A phenylalanine on one of the target's loops sits at the center of this binding site, where methionine and leucine side chains from the starting binder converge on its ring. The target is a beta-hydroxyacyl-ACP dehydratase from Verrucomicrobiota, an enzyme of fatty acid synthesis, and the sequence shown may be one domain of the protein. The binder is a helical minibinder of 86 residues. Every structure and every effect on binding described here is computed, and none is measured.

Target sequence: MQQQPLTPHGPGFSFMDTAELAAPDTGGRPRAVATLHLDPARPFFADHFPGRPLMPGVLMIEAAAQAAGWLWAVAAASPAAAGAPRELHLAAVQAFRFHSPALPGETLRIEVTLDKELGPRAQFTATLRVGDRLVAEGSIALSRPE

Starting binder: SLSKEERREIIEELRDKLYELMDKYLENGDEEEAKKELREVIEEFKKHFDGYEGVDVEELFEMVDEYDVLDVMLLFMSILEEIANQ

Computed backbone of the complex, before any changes:
Amino acid sequence: MQQQPLTPHGPGFSFMDTAELAAPDTGGRPRAVATLHLDPARPFFADHFPGRPLMPGVLMIEAAAQAAGWLWAVAAASPAAAGAPRELHLAAVQAFRFHSPALPGETLRIEVTLDKELGPRAQFTATLRVGDRLVAEGSIALSRPE
Amino acid sequence: SLSKEERREIIEELRDKLYELMDKYLENGDEEEAKKELREVIEEFKKHFDGYEGVDVEELFEMVDEYDVLDVMLLFMSILEEIANQ
């Protein structure tokens, strides 16, 4: 699946209200938590679906990718370019599952873990929740320009 | 009519099929195959729940052609959860 490019400073903040580092997991892998309030006025709710508004799945994947990109930029000891990466690409989506819809007025809590880095590519695990309710989970890979 | 337990069992089977379809689609991106498979799951749903209050199965079929297939899958999941909890 190909997605639009991500940048740490571009339109990425439209799907991430807050972001902060979390304690690493037991293996020392970096982690972050982002939040996103699902403002009922967002245009995608009107189109998806009349009478039954929900956040499109592709946008939930995008939100997870933006949180992962943020984590990668913050956790990297040696950014690939001067400062944060200017453009990140969503390179892969793996084992991503949707357990329940995300609805207007809810706040998504998005946890991402940096699983591994290899050259210009990094792999992340993501979970998306509303309170205790698991909305979605999966793995994504991001890539940097060379 | 179906008992509450029978309803939940059928819904769980349909949800399992829908999860497998989502995984396949997210891995291969084959939208036309995903639409075909989704229609098959909706047909199976129809066998048990056609005419169920608040659910328009023919509208679901039309939506498969009109909307992003992943979003129709999410809507269908929401409907299955709604029925399971009644």
């Amino acid at each position: 699946m190909q997605q639009q490019p991500l940048t740490p400073h571009g339109p990425g903040f439209s799907f991430m209200d807050t972001a902060e580092l979390a304690a690493p997991d037991t293996g020392g892998r970096p982690r972050a938590v982002a939040t996103l309030h699902l403002d009922p006025a967002r245009p995608f709710f009107a189109d998806h679906f009349p009478g039954r508004p929900l956040m499109p799945g592709v946008l939930m994947i995008e939100a997870a990718a933006q949180a992962a990109g943020w984590l990668w930029a913050v956790a990297a000891a040696s950014p690939a370019a001067a400062g944060a990466p200017r453009e990140l690409h969503l390179a892969a989506v793996q084992a991503f599952r949707f357990h329940s819809p995300a609805l207007p007025g809810e706040t998504l809590r998005i946890e991402v873990t940096l699983d591994k880095e290899l050259g210009p590519r990094a792999q992340f695990t993501a979970t998306l929740r509303v309170g205790d309710r698991l909305v979605a989970e999966g793995s994504i890979a991001l890539s940097r320009p060379e | 009519s179906l008992s509450k337990e029978e309803r939940r069992e059928i819904i769980e089977e349909l949800r399992d099929k829908l999860y497998e379809l989502m995984d396949k689609y997210l891995e291969n991106g084959d939208e036309e195959e995903a639409k075909k498979e989704l229609r098959e799951v909706i047909e199976e749903f129809k066998k048990h729940f056609d005419g169920y209050e608040g659910v328009d199965v023919e509208e679901l079929f039309e939506m498969v052609d009109e909307y992003d297939v992943l979003d129709v899958m999410l809507l269908f999941m929401s409907i299955l959860e709604e029925i399971a909890n009644q």

That phenylalanine is the target's F98. The binder's first helix lies along the same stretch of target, with M22 against F98, L26 against F96 and D23 in a salt bridge with R97. The binder's fourth helix brings L70 and L74 to F98, while its D71 hydrogen bonds to the target's H48 and the backbone of G57. Nearby, the target's F49 is met by the binder's M63, Y67, D71 and L75, and the target's R52 by G54, L75, I79 and a salt bridge from E82. Each mutant below makes one substitution in the best design so far and is compared with it.

## Mutant 1: I11V

Substituting valine for the binder's I11 leaves predicted affinity essentially unchanged. The position is in the first helix, and neither side chain makes a persistent contact with the target. Valine is one carbon smaller and keeps the branched, nonpolar character of isoleucine, so the interface probably has little to respond to. The starting design remains the best so far.

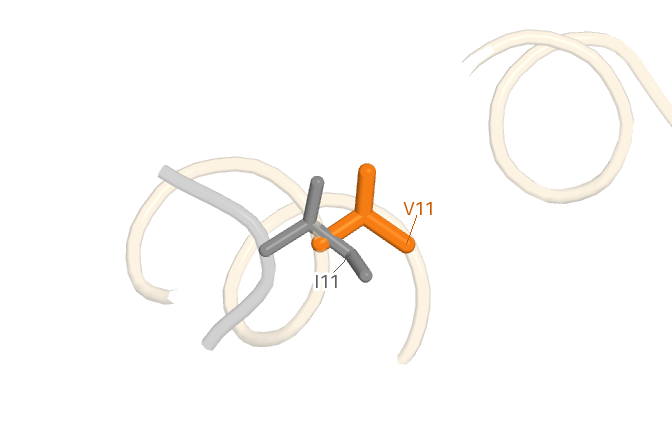
I11V in close-up, with no target residue near enough to draw; close-ups show the old side chain in gray, the new one in orange and target residues in blue. Throughout, dashed lines are the polar contacts of just the one model drawn; the text follows the consensus of the predictions, so the two can differ.

## Mutant 2: L26F

With L26F, also in the binder's first helix, predicted affinity is much higher. The leucine reaches only the target's F96. The phenylalanine keeps that contact and extends to I61, V93 and F98, a nonpolar patch assembled from a helix, a strand and a loop. The likely explanation is that leucine leaves this patch underfilled, whereas a broad aromatic ring can cover both its aliphatic and its aromatic side chains.

Elsewhere, the binder's M22 gains contact with the target's R97, L74 with M60 and S78 with P101, while the binder's L70 loses touch with G57. L26F is carried forward.

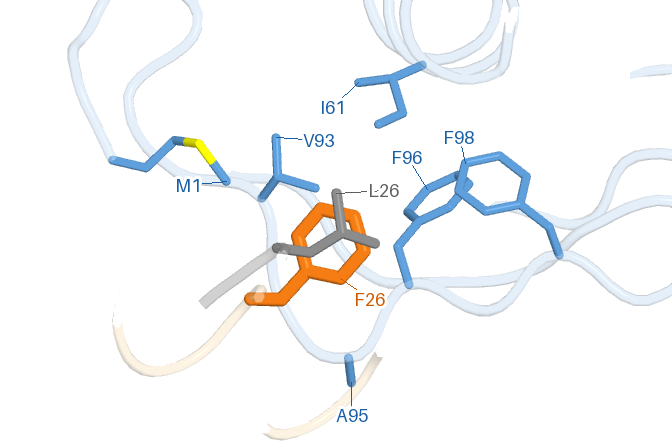
L26F with the target's I61, V93, A95, F96 and F98 among the residues drawn.

## Mutant 3: F45I

The calculation favors F45I, in the binder's second helix. Neither the phenylalanine nor the isoleucine holds a contact with the target, so direct interactions do not explain the gain. The one change at the interface is that the binder's M77 now rests against the target's H99. A smaller nonpolar side chain may let the binder's helices settle differently, though that is conjecture. F45I joins L26F in the best design so far.

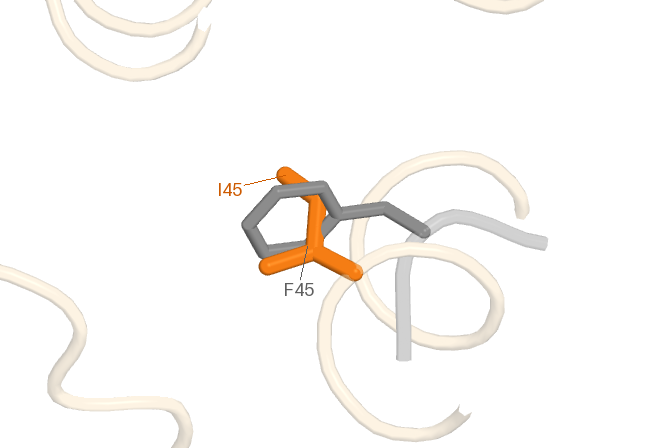
F45I, with no target residue close enough to appear.

## Mutant 4: K35R

K35R makes no appreciable difference to predicted affinity. This second-helix position stays clear of the target with either residue, and both are long and positively charged. The binder's L70 picks up a contact with the target's V58, with no evident benefit. The substitution is not kept.

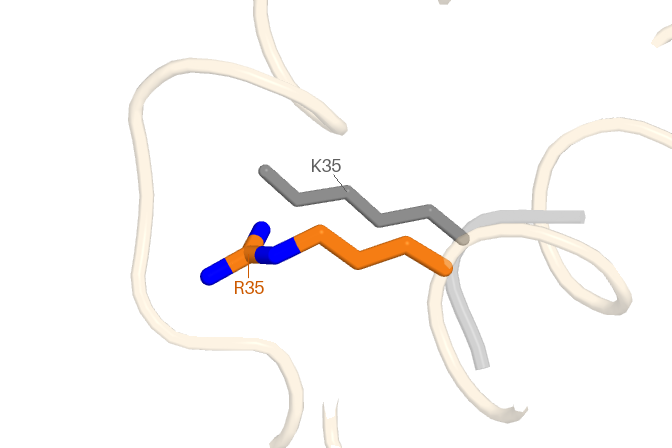
K35R, with no target residue within drawing range.

## Mutant 5: Y67E

Predicted affinity is lower when the binder's Y67 becomes glutamate. This residue sits in the loop before the fourth helix and leans against the target's F49. Glutamate still touches F49, but it offers a short nonpolar stem and a charged tip in place of a flat ring. That is probably a poorer match for a phenylalanine, even though the contact survives. Y67 stays.

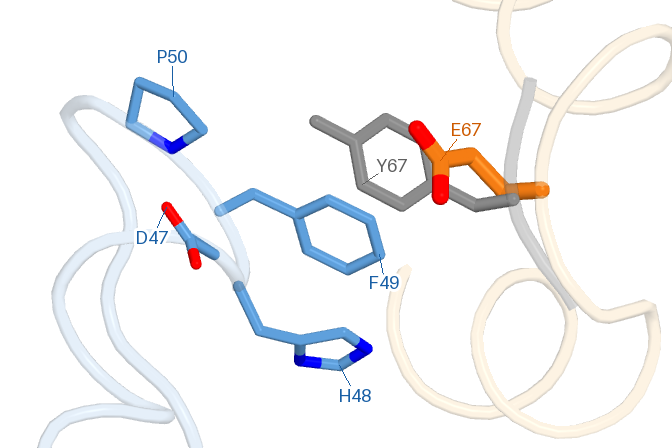
Y67E beside the target's D47, H48, F49 and P50.

## Mutant 6: D23N

D23N, in the binder's first helix, is strongly disfavored by the calculation. The aspartate forms a salt bridge with the target's R97, whereas the asparagine only grazes R97 and A95. Because the two side chains are nearly the same size and shape, the result points to the negative charge as the property that matters. A neutral amide apparently cannot stand in for a carboxylate opposite this arginine, and D23 is retained.

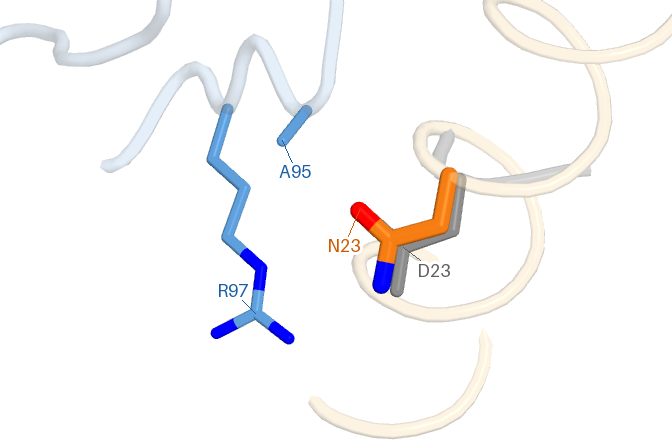
D23N with the target's A95 and R97.

## Mutant 7: L74F

Changing the binder's L74 to phenylalanine gives much lower predicted affinity. From the fourth helix, the leucine nestles among the target's L54, M60 and F98. The phenylalanine keeps these partners and reaches S100 and P101 as well, but the binder's D71 loses contact with the target's P56, and a hydrogen bond from the binder's E81 to S100 disappears.

A plausible reading is that leucine already fills this space, and a rigid ring disturbs the seating of the helix. The same substitution that helps at position 26 is costly here, so touching more of the target is no guarantee of a better fit. L74 stays.

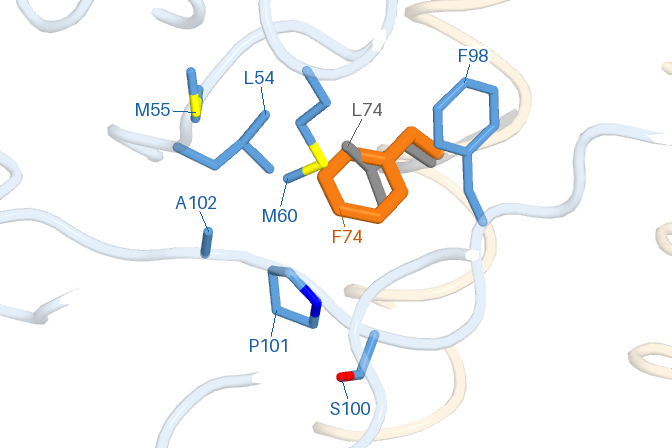
L74F among target residues including L54, M60, F98, S100 and P101.

## Mutant 8: L70V

For L70V, near the start of the binder's fourth helix, predicted affinity is higher. In the best design so far the leucine touches only the target's F98. The valine, although smaller, touches G57 and V58 too. Its neighbors in the binder also gain: Y67 hydrogen bonds to the backbone of the target's D47, D68 meets V58, and D71 adds a hydrogen bond to the backbone of V58.

The target's G57 and V58 lie at the beginning of a helix, where backbone amides are typically free to bond with an acidic side chain. A shorter residue at position 70 probably lets the binder draw closer and make use of them. L70V is carried forward with L26F and F45I.

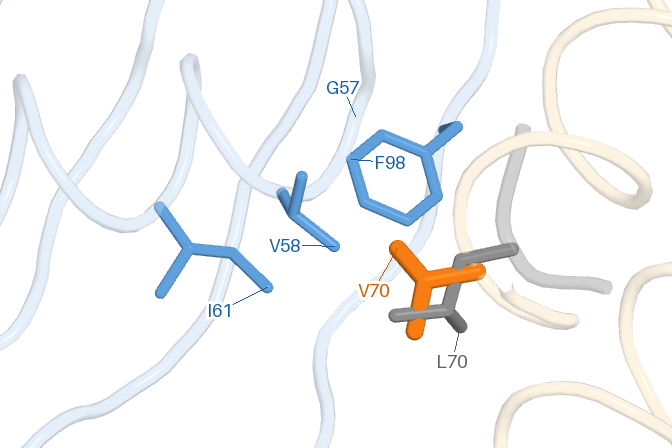
L70V with the target's G57, V58, I61 and F98.

## Mutant 9: R15F

The calculation strongly disfavors R15F. The arginine, in the binder's first helix, only brushes the target's H99, and the phenylalanine has no lasting target contact. Further off, the binder's Y19 loses its hydrogen bond to H99, Y67 loses its bond to the D47 backbone, and D68 leaves V58. New contacts from the binder's D71 to F49, L75 to R52 and M77 to F98 do not compensate.

The arginine's own contact seems too slight to explain so large a drop. It may instead help hold the first helix or nearby Y19 in position. R15 is kept.

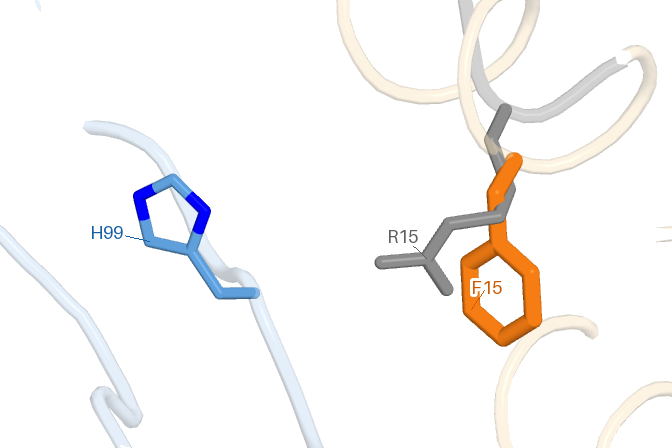
R15F near the target's H99.

## Mutant 10: L75T

Threonine in place of the binder's L75 makes predicted affinity much lower. Both residues touch the target's F49 from the fourth helix, and the only contact lost is the hydrogen bond between the binder's E81 and the target's S100. Threonine is shorter, puts a hydroxyl beside a nonpolar ring, and branches at its first side-chain carbon, which suits a helix less well. Any of these could contribute. The leucine remains.

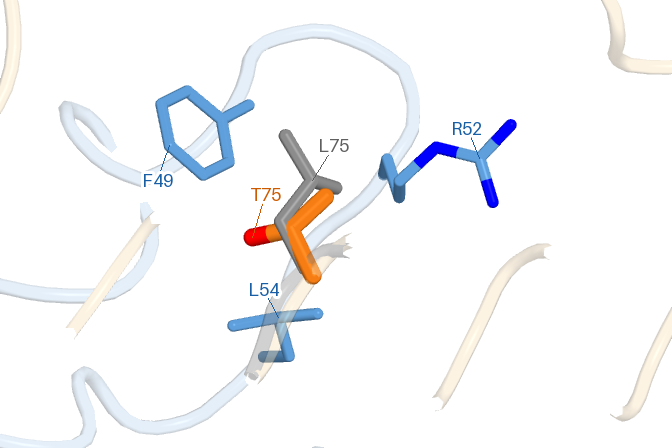
L75T with the target's F49, R52 and L54.

## Mutant 11: Y67K

Y67K lowers predicted affinity. In the best design so far, this binder loop tyrosine lies against the target's H48 and F49 and hydrogen bonds to the backbone of D47. Lysine keeps only the F49 contact, and the binder also loses the D68 contact with V58 and the E81 bond to S100.

Since glutamate is disfavored here too, the sign of the charge is unlikely to be the issue. Both substitutions remove the aromatic ring, and glutamate does harm even in a design that lacks the D47 bond, which suggests that the ring itself matters. Y67 is retained.

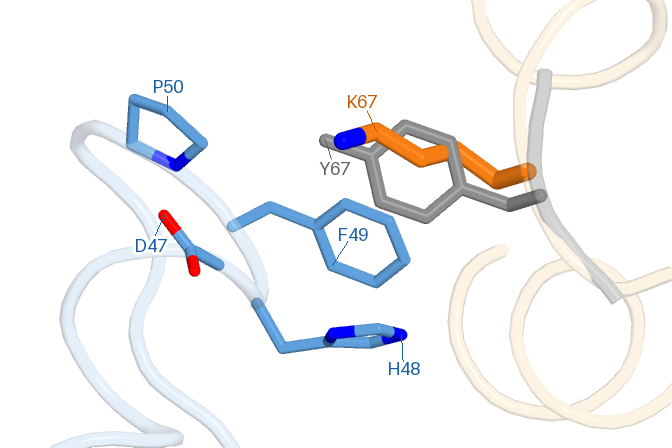
Y67K next to the target's D47, H48, F49 and P50.

## Mutant 12: D23R

Predicted affinity is far lower with D23R. The binder's salt bridge to the target's R97 gives way to a glancing contact between two positively charged side chains. Across the interface, the binder's Y67 lets go of D47 and H48 and D68 leaves V58, while D71 gains F49 and L75 gains R52. Charge repulsion may contribute, but neutral asparagine is also very costly, so loss of the salt bridge is the simplest reason that covers both. D23 stays.

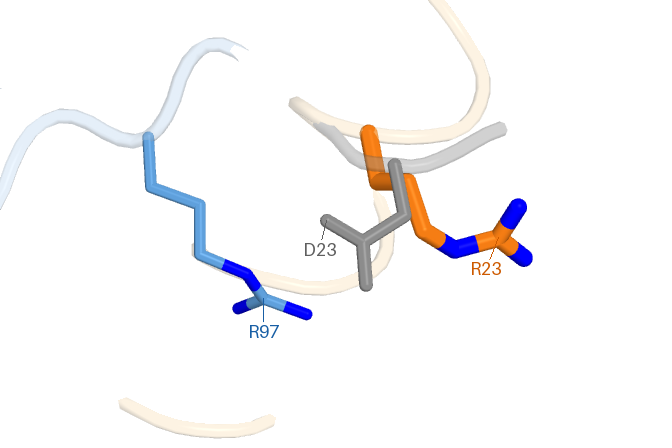
D23R opposite the target's R97.

## Mutant 13: Y19I

Y19I, in the binder's first helix, is heavily disfavored by the calculation. The tyrosine lies against the target's R97 and H99 and hydrogen bonds to H99, while the isoleucine scarcely reaches H99. The binder's F26 also loses F96, M63 loses F49, and Y67 loses its bond to D47. Added contacts from D23 to R97, D71 to F49 and L75 to R52 do not offset this.

Tyrosine probably suits the site because it combines reach, a flat face and a polar tip, although this mutant cannot separate their contributions. Y19 is kept.

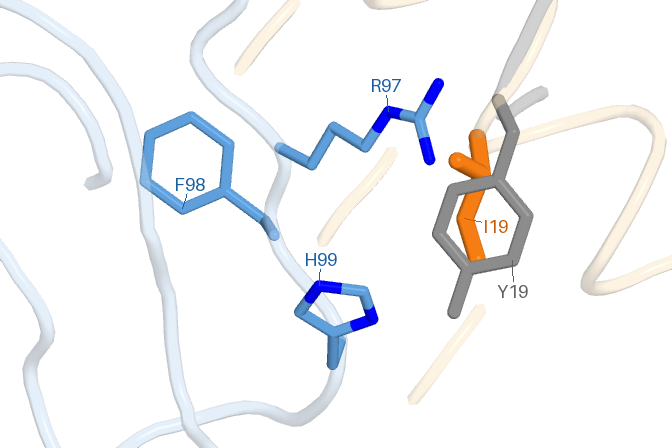
Y19I with the target's R97, F98 and H99.

## Mutant 14: S78Y

The calculation is about indifferent to S78Y. The serine, in the binder's fourth helix, touches the target's P101, and the tyrosine spreads over R52, L54 and L103 as well. The binder's E81 loses its hydrogen bond to S100. There appears to be room for a large ring, but whatever the added surface gains may be canceled by the cost of accommodating it. The best design so far keeps its serine.

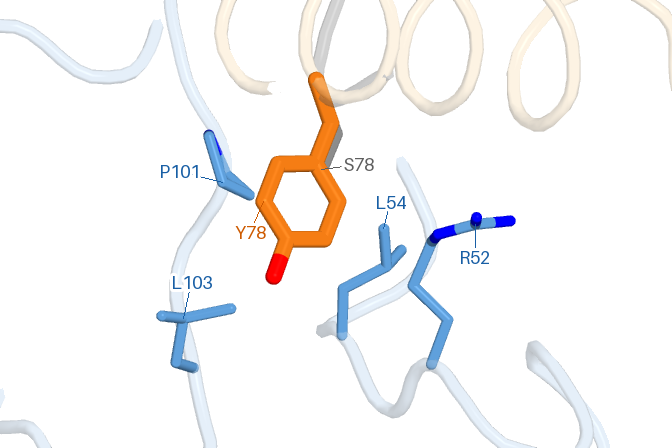
S78Y with the target's R52, L54, P101 and L103.

## Mutant 15: S78N

With asparagine replacing the binder's S78, predicted affinity is lower. The new side chain keeps the contact with the target's P101 and adds L54, and the E81 bond to S100 is again lost. That loss alone is an unlikely cause, since the tyrosine mutant shares it without a penalty. More plausibly, asparagine presses a polar amide against nonpolar residues without offering the compensating surface of a ring. S78 stays.

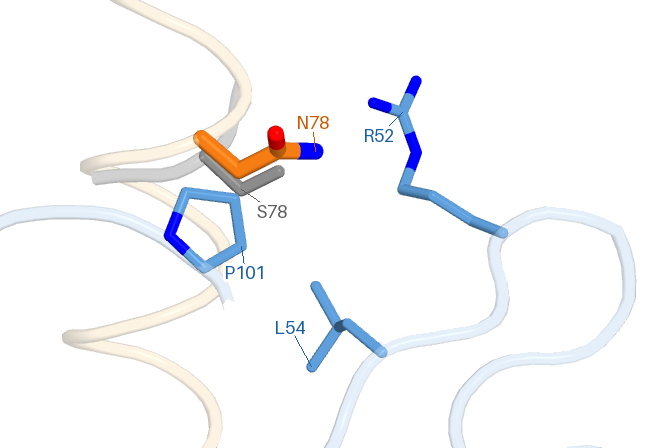
S78N near the target's R52, L54 and P101.

## Mutant 16: L75V

L75V is disfavored by the calculation. The binder's valine keeps the leucine's contact with the target's F49 and adds L54, but the hydrogen bonds from Y67 to D47 and from E81 to S100 are lost. Valine has nearly the shape of threonine without the hydroxyl, and its penalty is milder. Although the two are tried in slightly different settings only in the sense of their resulting contacts, they start from the same design, and together they suggest that a short, branched side chain is costly here and polarity adds to the cost. L75 remains.

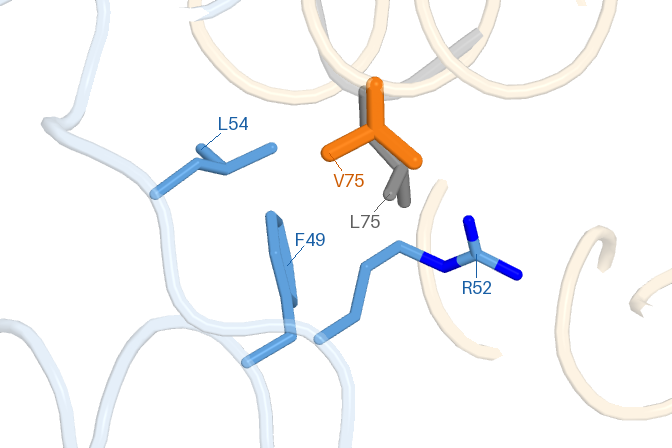
L75V with the target's F49, R52 and L54.

## The resulting design

The best design overall carries L26F, F45I and L70V. Its predicted affinity is much higher than that of the starting design, and its interface is modelled with confidence.

Final binder: SLSKEERREIIEELRDKLYELMDKYFENGDEEEAKKELREVIEEIKKHFDGYEGVDVEELFEMVDEYDVVDVMLLFMSILEEIANQ

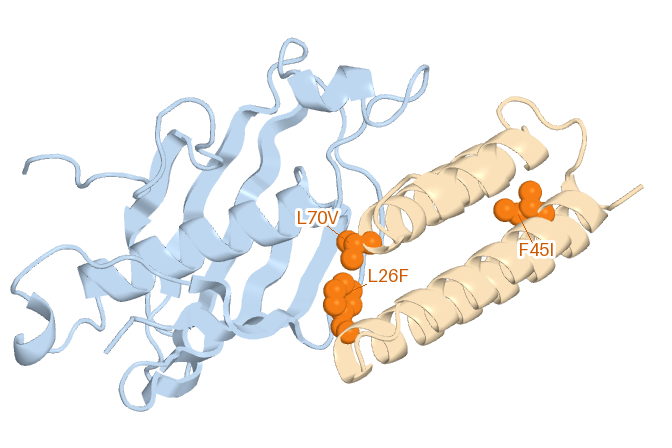
The whole final complex, with the target in pale blue, the binder in pale orange and the side chains that differ from the start as orange spheres.

The predictions favor nonpolar side chains sized to each spot around the target's F98: phenylalanine at binder position 26 to cover I61, V93 and F96, leucine at 74 against L54 and M60, and a compact valine at 70 beside G57 and V58. Along the target's R97 and H99, they favor aspartate at 23 and tyrosine at 19, with arginine retained at 15. At F49 they favor tyrosine at 67 and leucine at 75. Isoleucine at 45 is preferred to phenylalanine despite lying off the interface. The binder's D71, bonded to H48 and the backbone of G57 and V58, and E82, paired with R52, also carry the modelled interface, but neither is tested by substitution.

The changes to avoid, on these predictions, are removing the negative charge at 23, trading away either tyrosine ring, putting phenylalanine at 15 or 74, shortening 75, and placing asparagine at 78. Added contact helps only where the side chain appears to fit without unsettling its neighbors.